User: The target is quercetin 2,3-dioxygenase from bacteria, possibly just one domain of it. The starting binder is a 75-residue minibinder. What does the site look like?
Target sequence: MVHYYPSEARGSAEHGWLHAKHSFSFADFYDPARMGFRSLRVINEDRIEAGKGFPTHPHKDMEIVTYVISGALEHKDSMGNGSIINPGDVQYMSAGSGVLHSEFNHSQSGLTHLLQIWILPDKANYQPRYNQKSFSEDDKKNKLKLVVSGNEKEKDVIHVRQDVFLFTSFLDAGEVLEYKTNPKRGLWLQMVRGHLNVNNQKMNAGDAIFTQGESALKIKSEKDAEFLLFDLG
Starting binder: RRYFFYDEKDDSMKKVMSEYVDVFLKDNPEASDDFKKEVLEKKAKLKGDDLDDLEDLVDVLVKYNPIMKPMLTFV

A model of the two together, with the target as the first chain:
């Protein structure tokens, strides 16, 4: 069964410098029907004002993935890493036994727009680790580009400590993609921009569609689109 | 409201939060004496197995630093 999750049904948070949408229960947003989807626990779509951000804060036992849509995010952590995450980058931090980090909009003049994604790890107390990779527009154009995988045999991806595949795509208007998976797995498609038709469901920016027991998605672009596709065990 | 997702018998969350308090105070030397007193009292109570002690610590952090609420609250 395919389930449509409209953008306007998401939790909304406004903190002056932070404009956030929560797909699942988070902070002051609580919906007992929306606690997560399999190992997927958080999809937060954040817009952060210039020079602002999240001061140092803790994480434990969470696989944290950041996908920057526009702007630039500056990261520092207790492992000694410091980095700038630009559009086309995927950032990964496995908190494991515990990390502290800060996240600021690196731009002094414009918004940074990103997705912050939390995935439950497949066990507790892993040694913390960090990785970051760049993926070009050409890598994503009119295809499903695998960027994160729990399968250590996958090349040129960020490896995560959970049975998950994450794809990203830029899909030009009129283009069609099909994706097949094991019916026992779950799929979550998250729109960033544009318009899609997925299994006859119209989808706009911020909308999601999710399913269990479906073996295939037919993804047609109605207007140049950017989206993420999670395939979850 | 829960502030963590995992086994409450696992002392590693208490260790993370204790380290966090130390880093926070180092990075915010201008913090009020009342905050420093309350947060250190709650940190000292983390030795037990009581999950309420972690929630009490987070409550103090948020009380004096409301900007931290979205980062410290989990469902």
């Amino acid at each position: 069964m395919v389930h449509y999750y409209p953008s306007e049904a998401r939790g909304s948070a406004e903190h002056g410098w932070l404009h956030a949408k929560h797909s699942f229960s988070f902070a002051d947003f609580y919906d007992p029907a929306r606690m997560g989807f399999r190992s997927l626990r958080v999809i937060n779509e954040d817009r952060i004002e210039a020079g602002k951000g999240f001061p140092t804060h803790p994480h434990k036992d969470m696989e944290i993935v950041t996908y920057v849509i526009s702007g630039a995010l500056e990261h520092k952590d207790s492992m000694g890493n410091g980095s700038i995450i630009n559009p086309g980058d995927v950032q990964y931090m496995s908190a494991g036994s515990g990390v502290l980090h800060s996240e600021f909009n690196h731009s002094q003049s414009g918004l940074t727009h990103l997705l912050q994604i939390w995935i439950l790890p497949d066990k507790a107390n892993y040694q913390p680790r960090y990785n970051q990779k760049s993926f070009s527009e050409d890598d994503k154009k009119n295809k499903l580009k695998l960027v994160v995988s729990g399968n250590e045999k996958e090349k040129d991806v960020i490896h995560v400590r959970q049975d998950v595949f994450l794809f990203t795509s830029f899909l030009d208007a009129g283009e069609v993609l099909e994706y097949k998976t094991n019916p026992k797995r779950g799929l979550w498609l998250q729109m960033v921009r544009g318009h899609l038709n997925v299994n006859n469901q119209k989808m706009n920016a911020g909308d999601a569609i999710f399913t269990q027991g479906e073996s295939a998605l037919k993804i047609k672009s109605e207007k140049d689109a950017e989206f993420l596709l999670f395939d979850l065990g | 409201r829960r502030y963590f997702f995992y086994d409450e018998k696992d002392d590693s969350m208490k260790k993370v939060m204790s380290e966090y308090v130390d880093v926070f105070l180092k990075d915010n030397p201008e913090a009020s004496d009342d905050f420093k007193k309350e947060v250190l009292e709650k940190k000292a109570k983390l030795k037990g197995d009581d999950l309420d002690d972690l929630e009490d610590l987070v409550d103090v952090l948020v009380k004096y630093n409301p900007i931290m609420k979205p980062m410290l609250t989990f469902v």

Model: The enzyme breaks down the plant flavonol quercetin using oxygen. The target's site is mostly nonpolar and aromatic, with F26, F54, H57, P58, L100 and W118, but it has charged spots at D28, K60 and D61. The binder covers it with its first helix, its fourth helix and the tail that follows. On helix 1, binder Y20 packs on the target's H57, P58 and L100, and its side chain hydrogen-bonds to the backbone of T56. On helix 4, binder M71 and L72 cover F54, P55, H57 and P58, while K69 forms a salt bridge with D28. Binder D10, in a loop, pairs with K60. Both the structures and the binding outcomes discussed here come from a structure prediction model, not from experiments.

User: Start with Y20 in helix 1. Does Y to R at position 20 bring about stronger binding than that of the incumbent?

Model: No, predicted binding weakens by a wide margin, and the incumbent stays. Y20 lays an aromatic ring on the target's H57, P58 and L100. With R20 the model settles on no reliable pose, so there are no new contacts to read. A likely reason is that a charged, flexible chain is a poor replacement for a ring on a largely nonpolar patch.

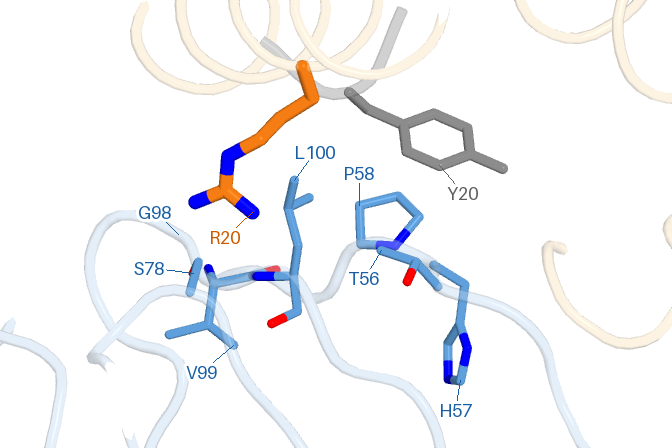
Y to R at position 20, with the old side chain in gray, the new one in orange and target residues, including T56, H57, P58 and L100, in blue. Throughout, dashed lines are the polar contacts of just the one model drawn; some don't hold up in repeat predictions, and the text doesn't count them.

User: True or false: Y to E at position 20 would cost the binder some of its binding to the target.

Model: True, and the predicted loss is again large, so the incumbent is unchanged. E20 has neither the ring nor the bulk that Y20 sets against H57, P58 and L100, and once more no dependable pose emerges. Since R and E carry opposite charges and both fail, the missing ring seems a better explanation than the sign of the charge.

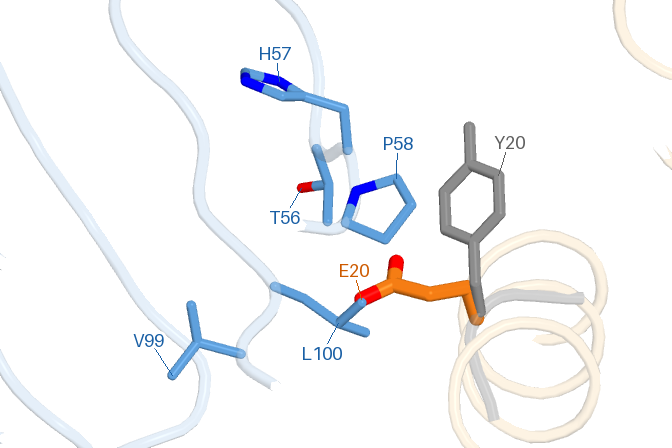
Y to E at position 20, shown near target residues T56, H57, P58, V99 and L100.

User: Would you expect a double swap, M to L at position 17 with Y to P at position 20, to loosen this binder's hold on the target?

Model: Yes, it loosens greatly in the prediction, and the incumbent remains. Binder M17 sits one helical turn before Y20 and packs on the target's P58. The model gives no trustworthy pose for the pair, so their effects can't be separated. Proline lacks the aromatic ring and also tends to disrupt a helix, which makes P20 the likelier problem, though that is an inference.

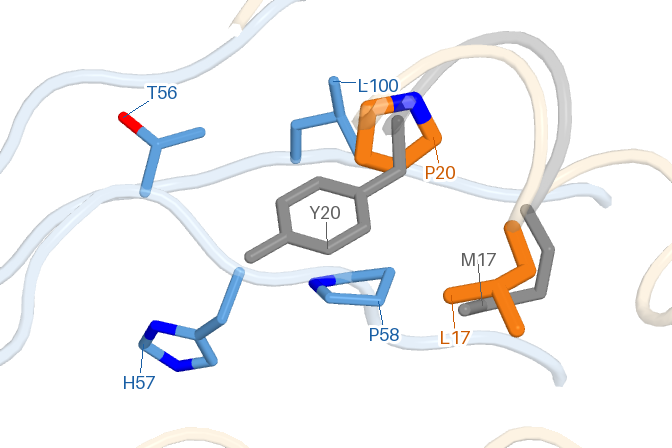
M to L at position 17 and Y to P at position 20, shown near target residues T56, H57, P58 and L100.

User: Next, D to E at position 10 together with V to E at position 16. Does this pair bring about stronger binding than that of the incumbent?

Model: No, binding is predicted to be much weaker, and the incumbent holds. D10 forms a salt bridge with the target's K60 and a hydrogen bond with N125. V16, on helix 1, makes only faint contact with P58, K60, S97 and G98. The new pose is too uncertain to interpret. E10 keeps its negative charge, whereas E16 puts a charge where a small nonpolar side chain was, so E16 is the natural suspect, but neither swap is tested alone.

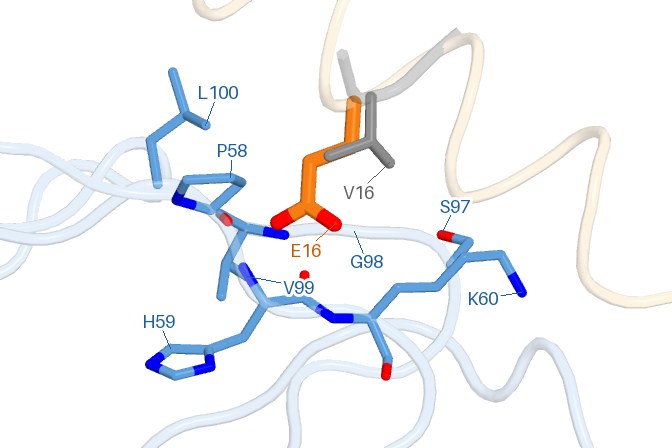
V to E at position 16, shown near target residues P58, K60, S97, G98 and L100.

User: True or false: Y to F at position 20 with M to I at position 68 would cost the binder some of its binding to the target.

Model: False; predicted binding is retained, about level with the incumbent, which stays. F20 gives up the hydrogen bond to the backbone of T56 but still packs on H57, P58 and L100. On helix 4, M68 packs on H57, and I68 loses that contact. The ring's packing seems to matter more here than the tyrosine's hydroxyl.

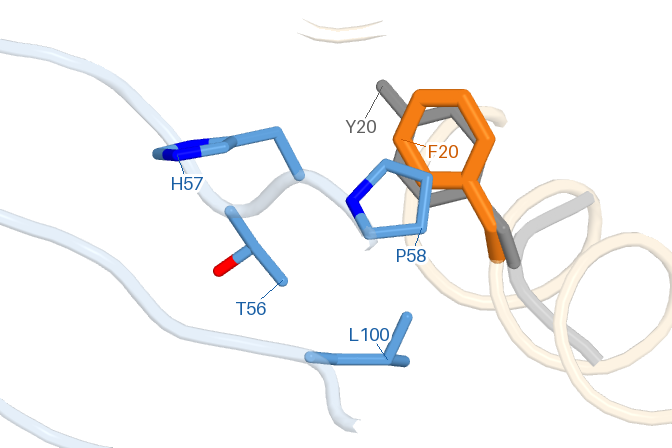
Y to F at position 20, shown near target residues T56, H57, P58 and L100.

User: Now the end of helix 4 and the tail: P to H at position 70 with F to Y at position 74. Would you expect them to loosen this binder's hold on the target?

Model: No, the hold is predicted to tighten, and this double swap becomes the new incumbent. P70 only grazes the target, while H70 packs on H15, L18, F26 and A27. Y74 loses the steady packing that F74 had on W118. The binder also shifts, with I67 gaining H15 and F54 and M17 letting go of P58. The larger, aromatic H70 plausibly fills space that P70 left open, but the two swaps share the credit.

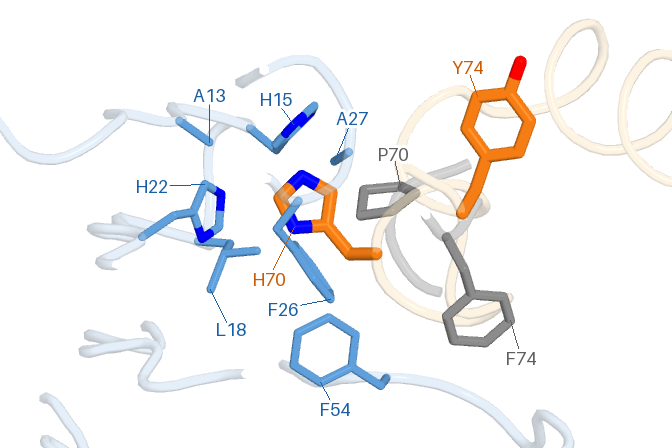
P to H at position 70 and F to Y at position 74, shown near target residues H15, L18, F26, A27 and F54.

User: Does H to Y at position 70 bring about stronger binding than that of the incumbent?

Model: No; predicted binding matches the incumbent, which stays. Y70 keeps all of H70's packing, on H15, L18, F26 and A27, and adds A13. Elsewhere, K69 stops packing on A27. Both side chains are aromatic, which may be why this pocket accepts either.

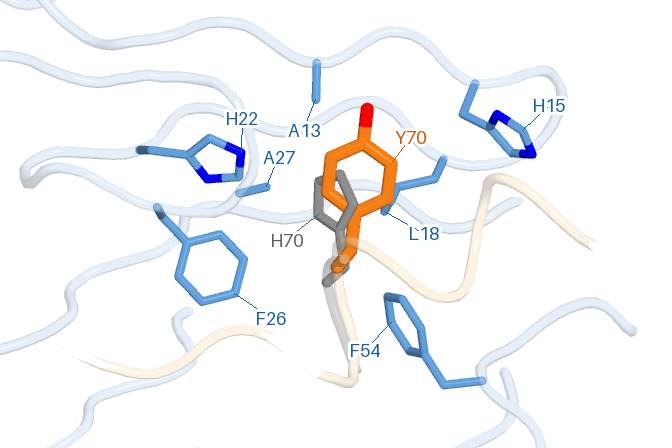
H to Y at position 70, shown near target residues A13, H15, L18, F26, A27 and F54.

User: True or false: M to A at position 71 with L to R at position 72 would cost the binder some of its binding to the target.

Model: True, a large loss is predicted, and the incumbent is kept. M71 covers the target's F54, P55 and H57, and L72 packs on P58. A71 holds none of that, and R72 only brushes F26. The pose moves, and M17 regains P58, but this doesn't compensate. Swapping two nonpolar side chains for a very small one and a charged one probably strips this patch of its cover; which swap hurts more is unknown.

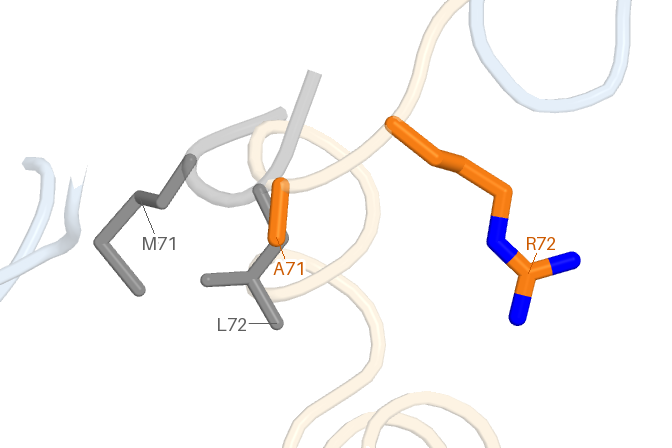
M to A at position 71 and L to R at position 72, with the old binder laid onto the new pose and no target residue close enough to be drawn.

User: Position 4 is in the N-terminal loop. Would you expect F to M there to loosen this binder's hold on the target?

Model: No, the hold is predicted to be essentially unchanged, and the incumbent stays. F4 has only slight contact with the target's R41, and M4 has nothing steady. V75, in the tail, picks up packing on M62. With so little contact at position 4 to begin with, there is little to lose.

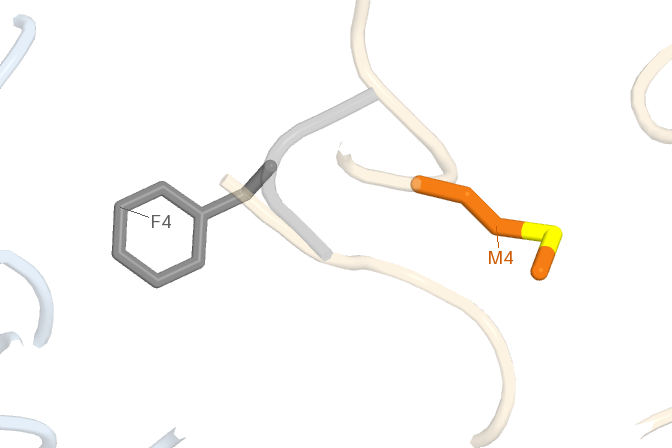
F to M at position 4, with the old binder laid onto the new pose and no target residue close enough to be drawn.

User: And F to L at position 4: does it bring about stronger binding than that of the incumbent?

Model: No; it comes out about even in the prediction, so the incumbent stands. L4 also lacks a steady contact, in place of F4's weak touch on R41. D10 gains a hydrogen bond to N125, with no visible benefit to the ranking. As with M4, the side chain here seems to matter little to binding.

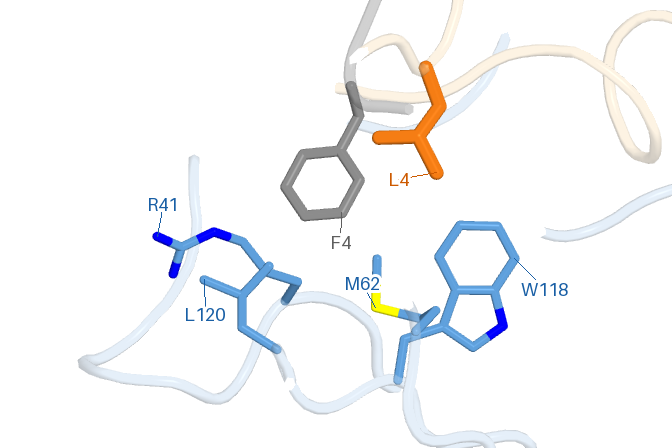
F to L at position 4, shown near target residues R41, M62, W118 and L120.

User: True or false: V to N at position 16 with K to R at position 69 would cost the binder some of its binding to the target.

Model: False; binding is predicted to hold at about the same level, and the incumbent remains. N16 replaces V16's loose contacts with a side-chain hydrogen bond to the backbone of S97. R69 repeats what K69 does, packing on A27 and D28 and keeping the salt bridge with D28. The shared positive charge at position 69 likely explains why that interaction survives.

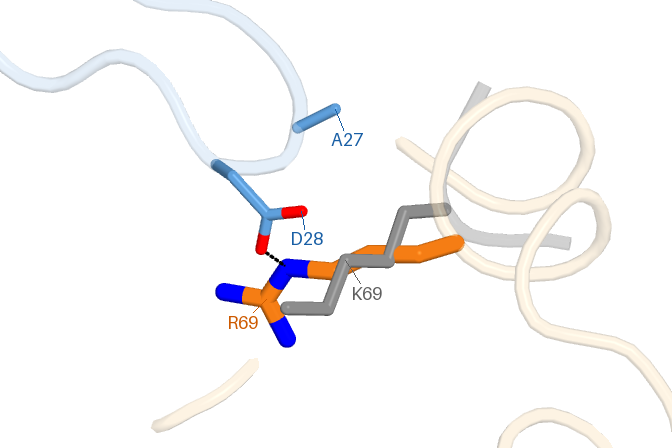
K to R at position 69, shown near target residues A27 and D28.

User: Would you expect F to I at position 4 with Y to N at position 20 to loosen this binder's hold on the target?

Model: Yes, it is predicted to loosen severely, and the incumbent stays. N20 keeps L100 but loses H57 and P58, and I4 makes no steady contact. S12 also drops its hydrogen bond to K60. M and L at position 4 are both tolerated, so suspicion falls on N20, a small polar side chain without a ring. I4 is never tried alone, so some doubt remains.

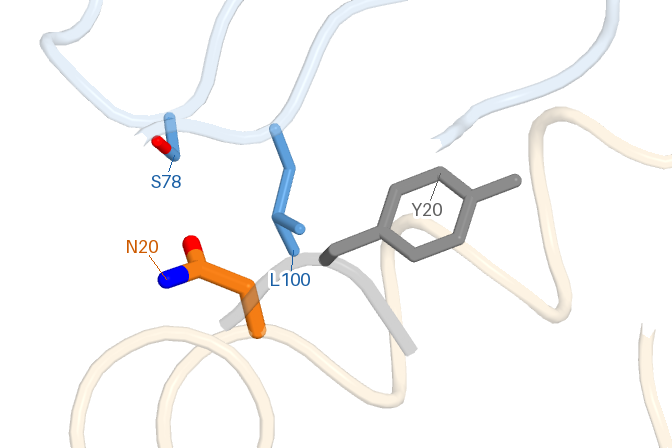
Y to N at position 20, with the old binder laid onto the new pose near target residues S78 and L100.

User: Back to position 16. Does V to I there bring about stronger binding than that of the incumbent?

Model: Yes, stronger binding is predicted, and I16 joins the new incumbent. V16 has only marginal contact with P58, S97 and G98, while I16 packs firmly on G98, V99 and L100. Y20 loses its packing on L100 but keeps H57 and P58. The swap is made alone, so the gain belongs to it, and the extra nonpolar bulk is the probable reason.

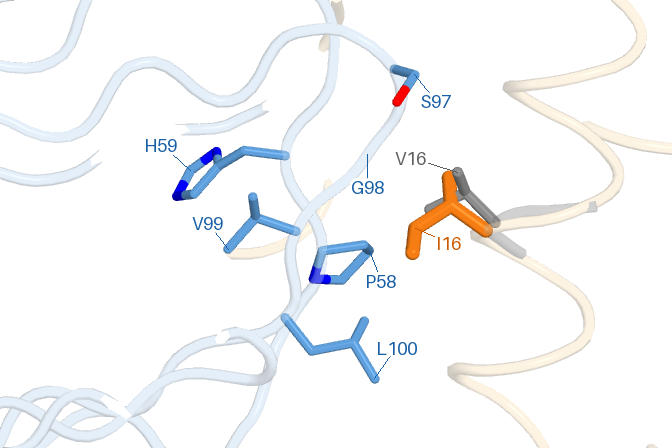
V to I at position 16, shown near target residues P58, S97, G98, V99 and L100.

User: True or false: F to L at position 5 with T to V at position 73 would cost the binder some of its binding to the target.

Model: True, some binding is predicted to be lost, and the incumbent holds. Position 5 has no steady target contact before or after. T73, in the tail, packs on F26 and A27, and its side chain hydrogen-bonds to the backbone of A27. V73 cannot make that side-chain bond and only skims W118. This points to position 73, but the two swaps are not separated.

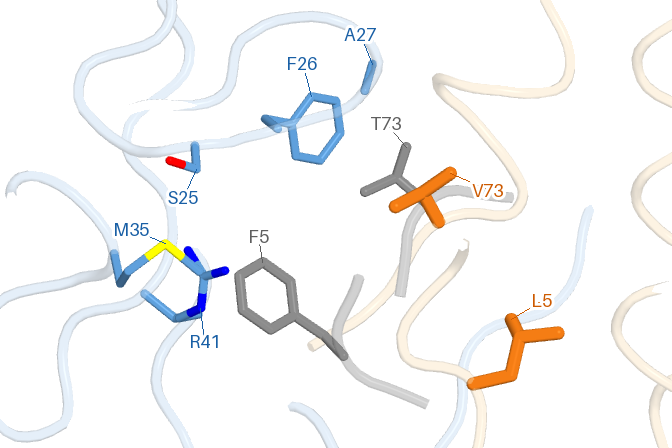
F to L at position 5 and T to V at position 73, shown near target residues S25, F26, A27, M35 and R41.

User: Would you expect M to L at position 13 with M to Y at position 17 to loosen this binder's hold on the target?

Model: No, the predicted hold is about the same, and the incumbent stays. L13 packs on K60 as M13 does, and Y17 packs on P58 as M17 does. T73 loses both its packing on F26 and its hydrogen bond to A27, yet the ranking barely moves. That weakens the case for those T73 contacts being essential.

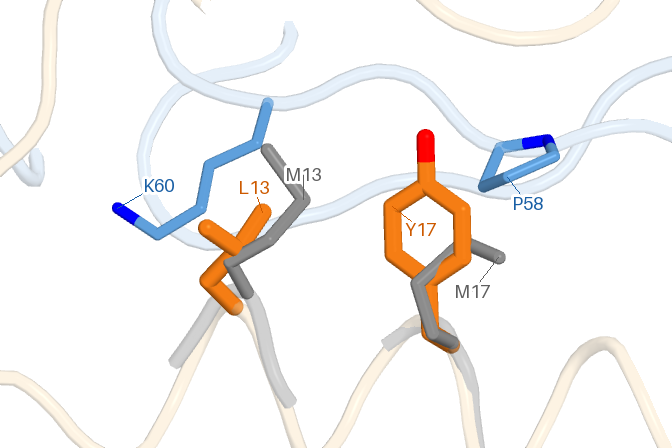
M to L at position 13 and M to Y at position 17, shown near target residues P58 and K60.

User: Does Y to F at position 20 with L to F at position 72 bring about stronger binding than that of the incumbent?

Model: No, predicted binding weakens, and the incumbent is unchanged. The contacts don't explain why. F20 still packs on H57 and P58, and F72 still packs on P58. T73 loses its hydrogen bond to A27, but the previous step loses it too without a penalty. F20 is tolerated in an earlier incumbent, which hints at F72 without proving it.

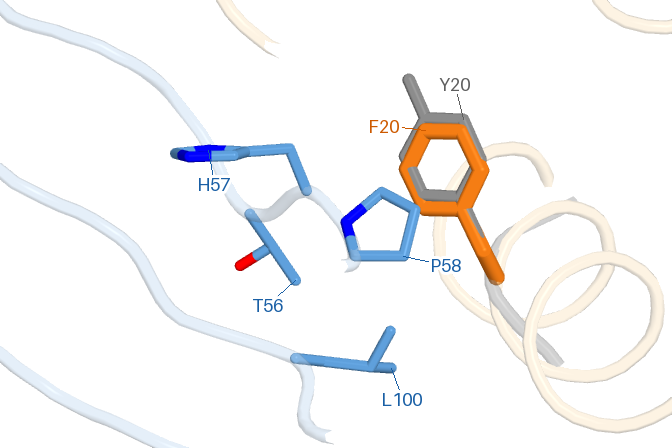
Y to F at position 20, shown near target residues T56, H57, P58 and L100.

User: True or false: S to N at position 12 with M to L at position 13 would cost the binder some of its binding to the target.

Model: False; it is predicted to gain binding, and the pair enters the new incumbent. S12, near the start of helix 1, hydrogen-bonds to K60 and N125. N12 gives up K60, keeps N125 and adds packing on S97. L13 stays on K60. N12's longer polar side chain may account for the added reach. L13 makes no clear difference when paired with Y17, but neither swap is tested alone here.

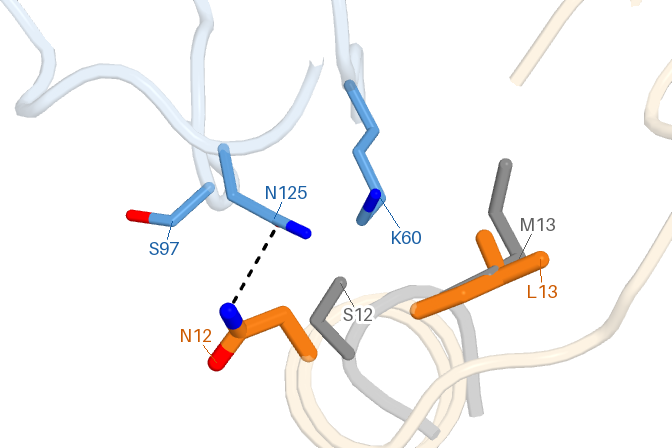
S to N at position 12 and M to L at position 13, shown near target residues K60, S97 and N125.

User: Would you expect Y to K at position 6 with E to Y at position 19 to loosen this binder's hold on the target?

Model: No, the hold is predicted to stay about the same, so the incumbent remains. Y6 and E19 both sit at the margins. K6 packs on D61 and its side chain hydrogen-bonds to that residue's backbone, while Y19 packs on L100. F4 also reaches S25, F26 and M35. The contacts don't show why these additions bring no predicted gain.

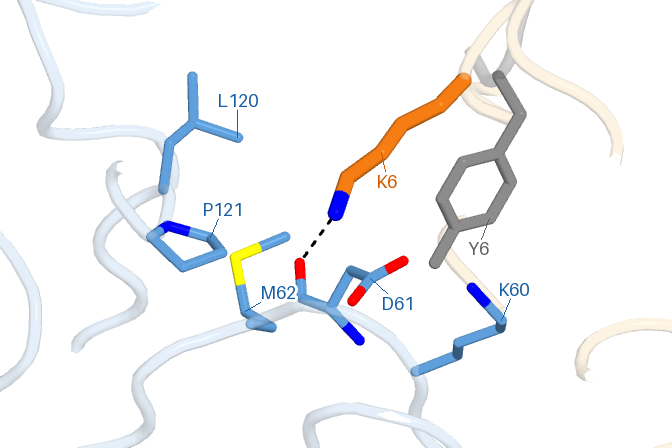
Y to K at position 6, shown near target residues K60, D61, M62, L120 and P121.

User: Which design comes out best overall?

Model: The incumbent carrying N12, L13, I16, H70 and Y74, which is predicted to bind far better than the starting design.
Best design: RRYFFYDEKDDNLKKIMSEYVDVFLKDNPEASDDFKKEVLEKKAKLKGDDLDDLEDLVDVLVKYNPIMKHMLTYV

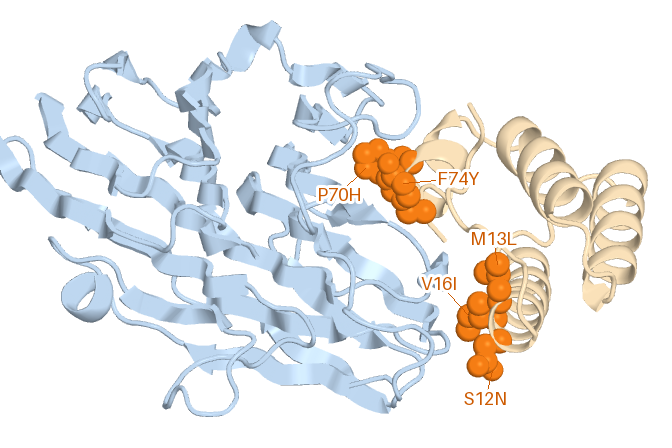
The whole complex, with the target in pale blue, the binder in pale orange and the side chains that differ from the start as orange spheres.

User: So what does this target want from a binder?

Model: Above all, the predictions favor an aromatic ring at position 20, resting on the target's H57 and P58. R and E fail badly there alone, and P and N fail in pairs. F can stand in for Y, though one pair containing it does worse.

Position 16 favors nonpolar bulk against G98, V99 and L100. I beats V, N merely holds level in a pair, and an acid is best avoided, since the pair containing E16 fares very poorly.

On helix 4, the predictions favor nonpolar side chains at 71 and 72 over F54, P55, H57 and P58. Avoid pairing a tiny residue at 71 with a charged one at 72, and treat F72 with caution. Position 70 suits H or Y beside L18 and F26, though H70 first arrives together with Y74.

Charge helps at the edges. K or R at position 69 can pair with D28, and D10 pairs with K60. N12 and L13 look favorable together, with their shares unresolved. T73 is worth keeping, but the evidence for it is mixed. Position 4 tolerates M or L, so it is a less promising place to look for gains.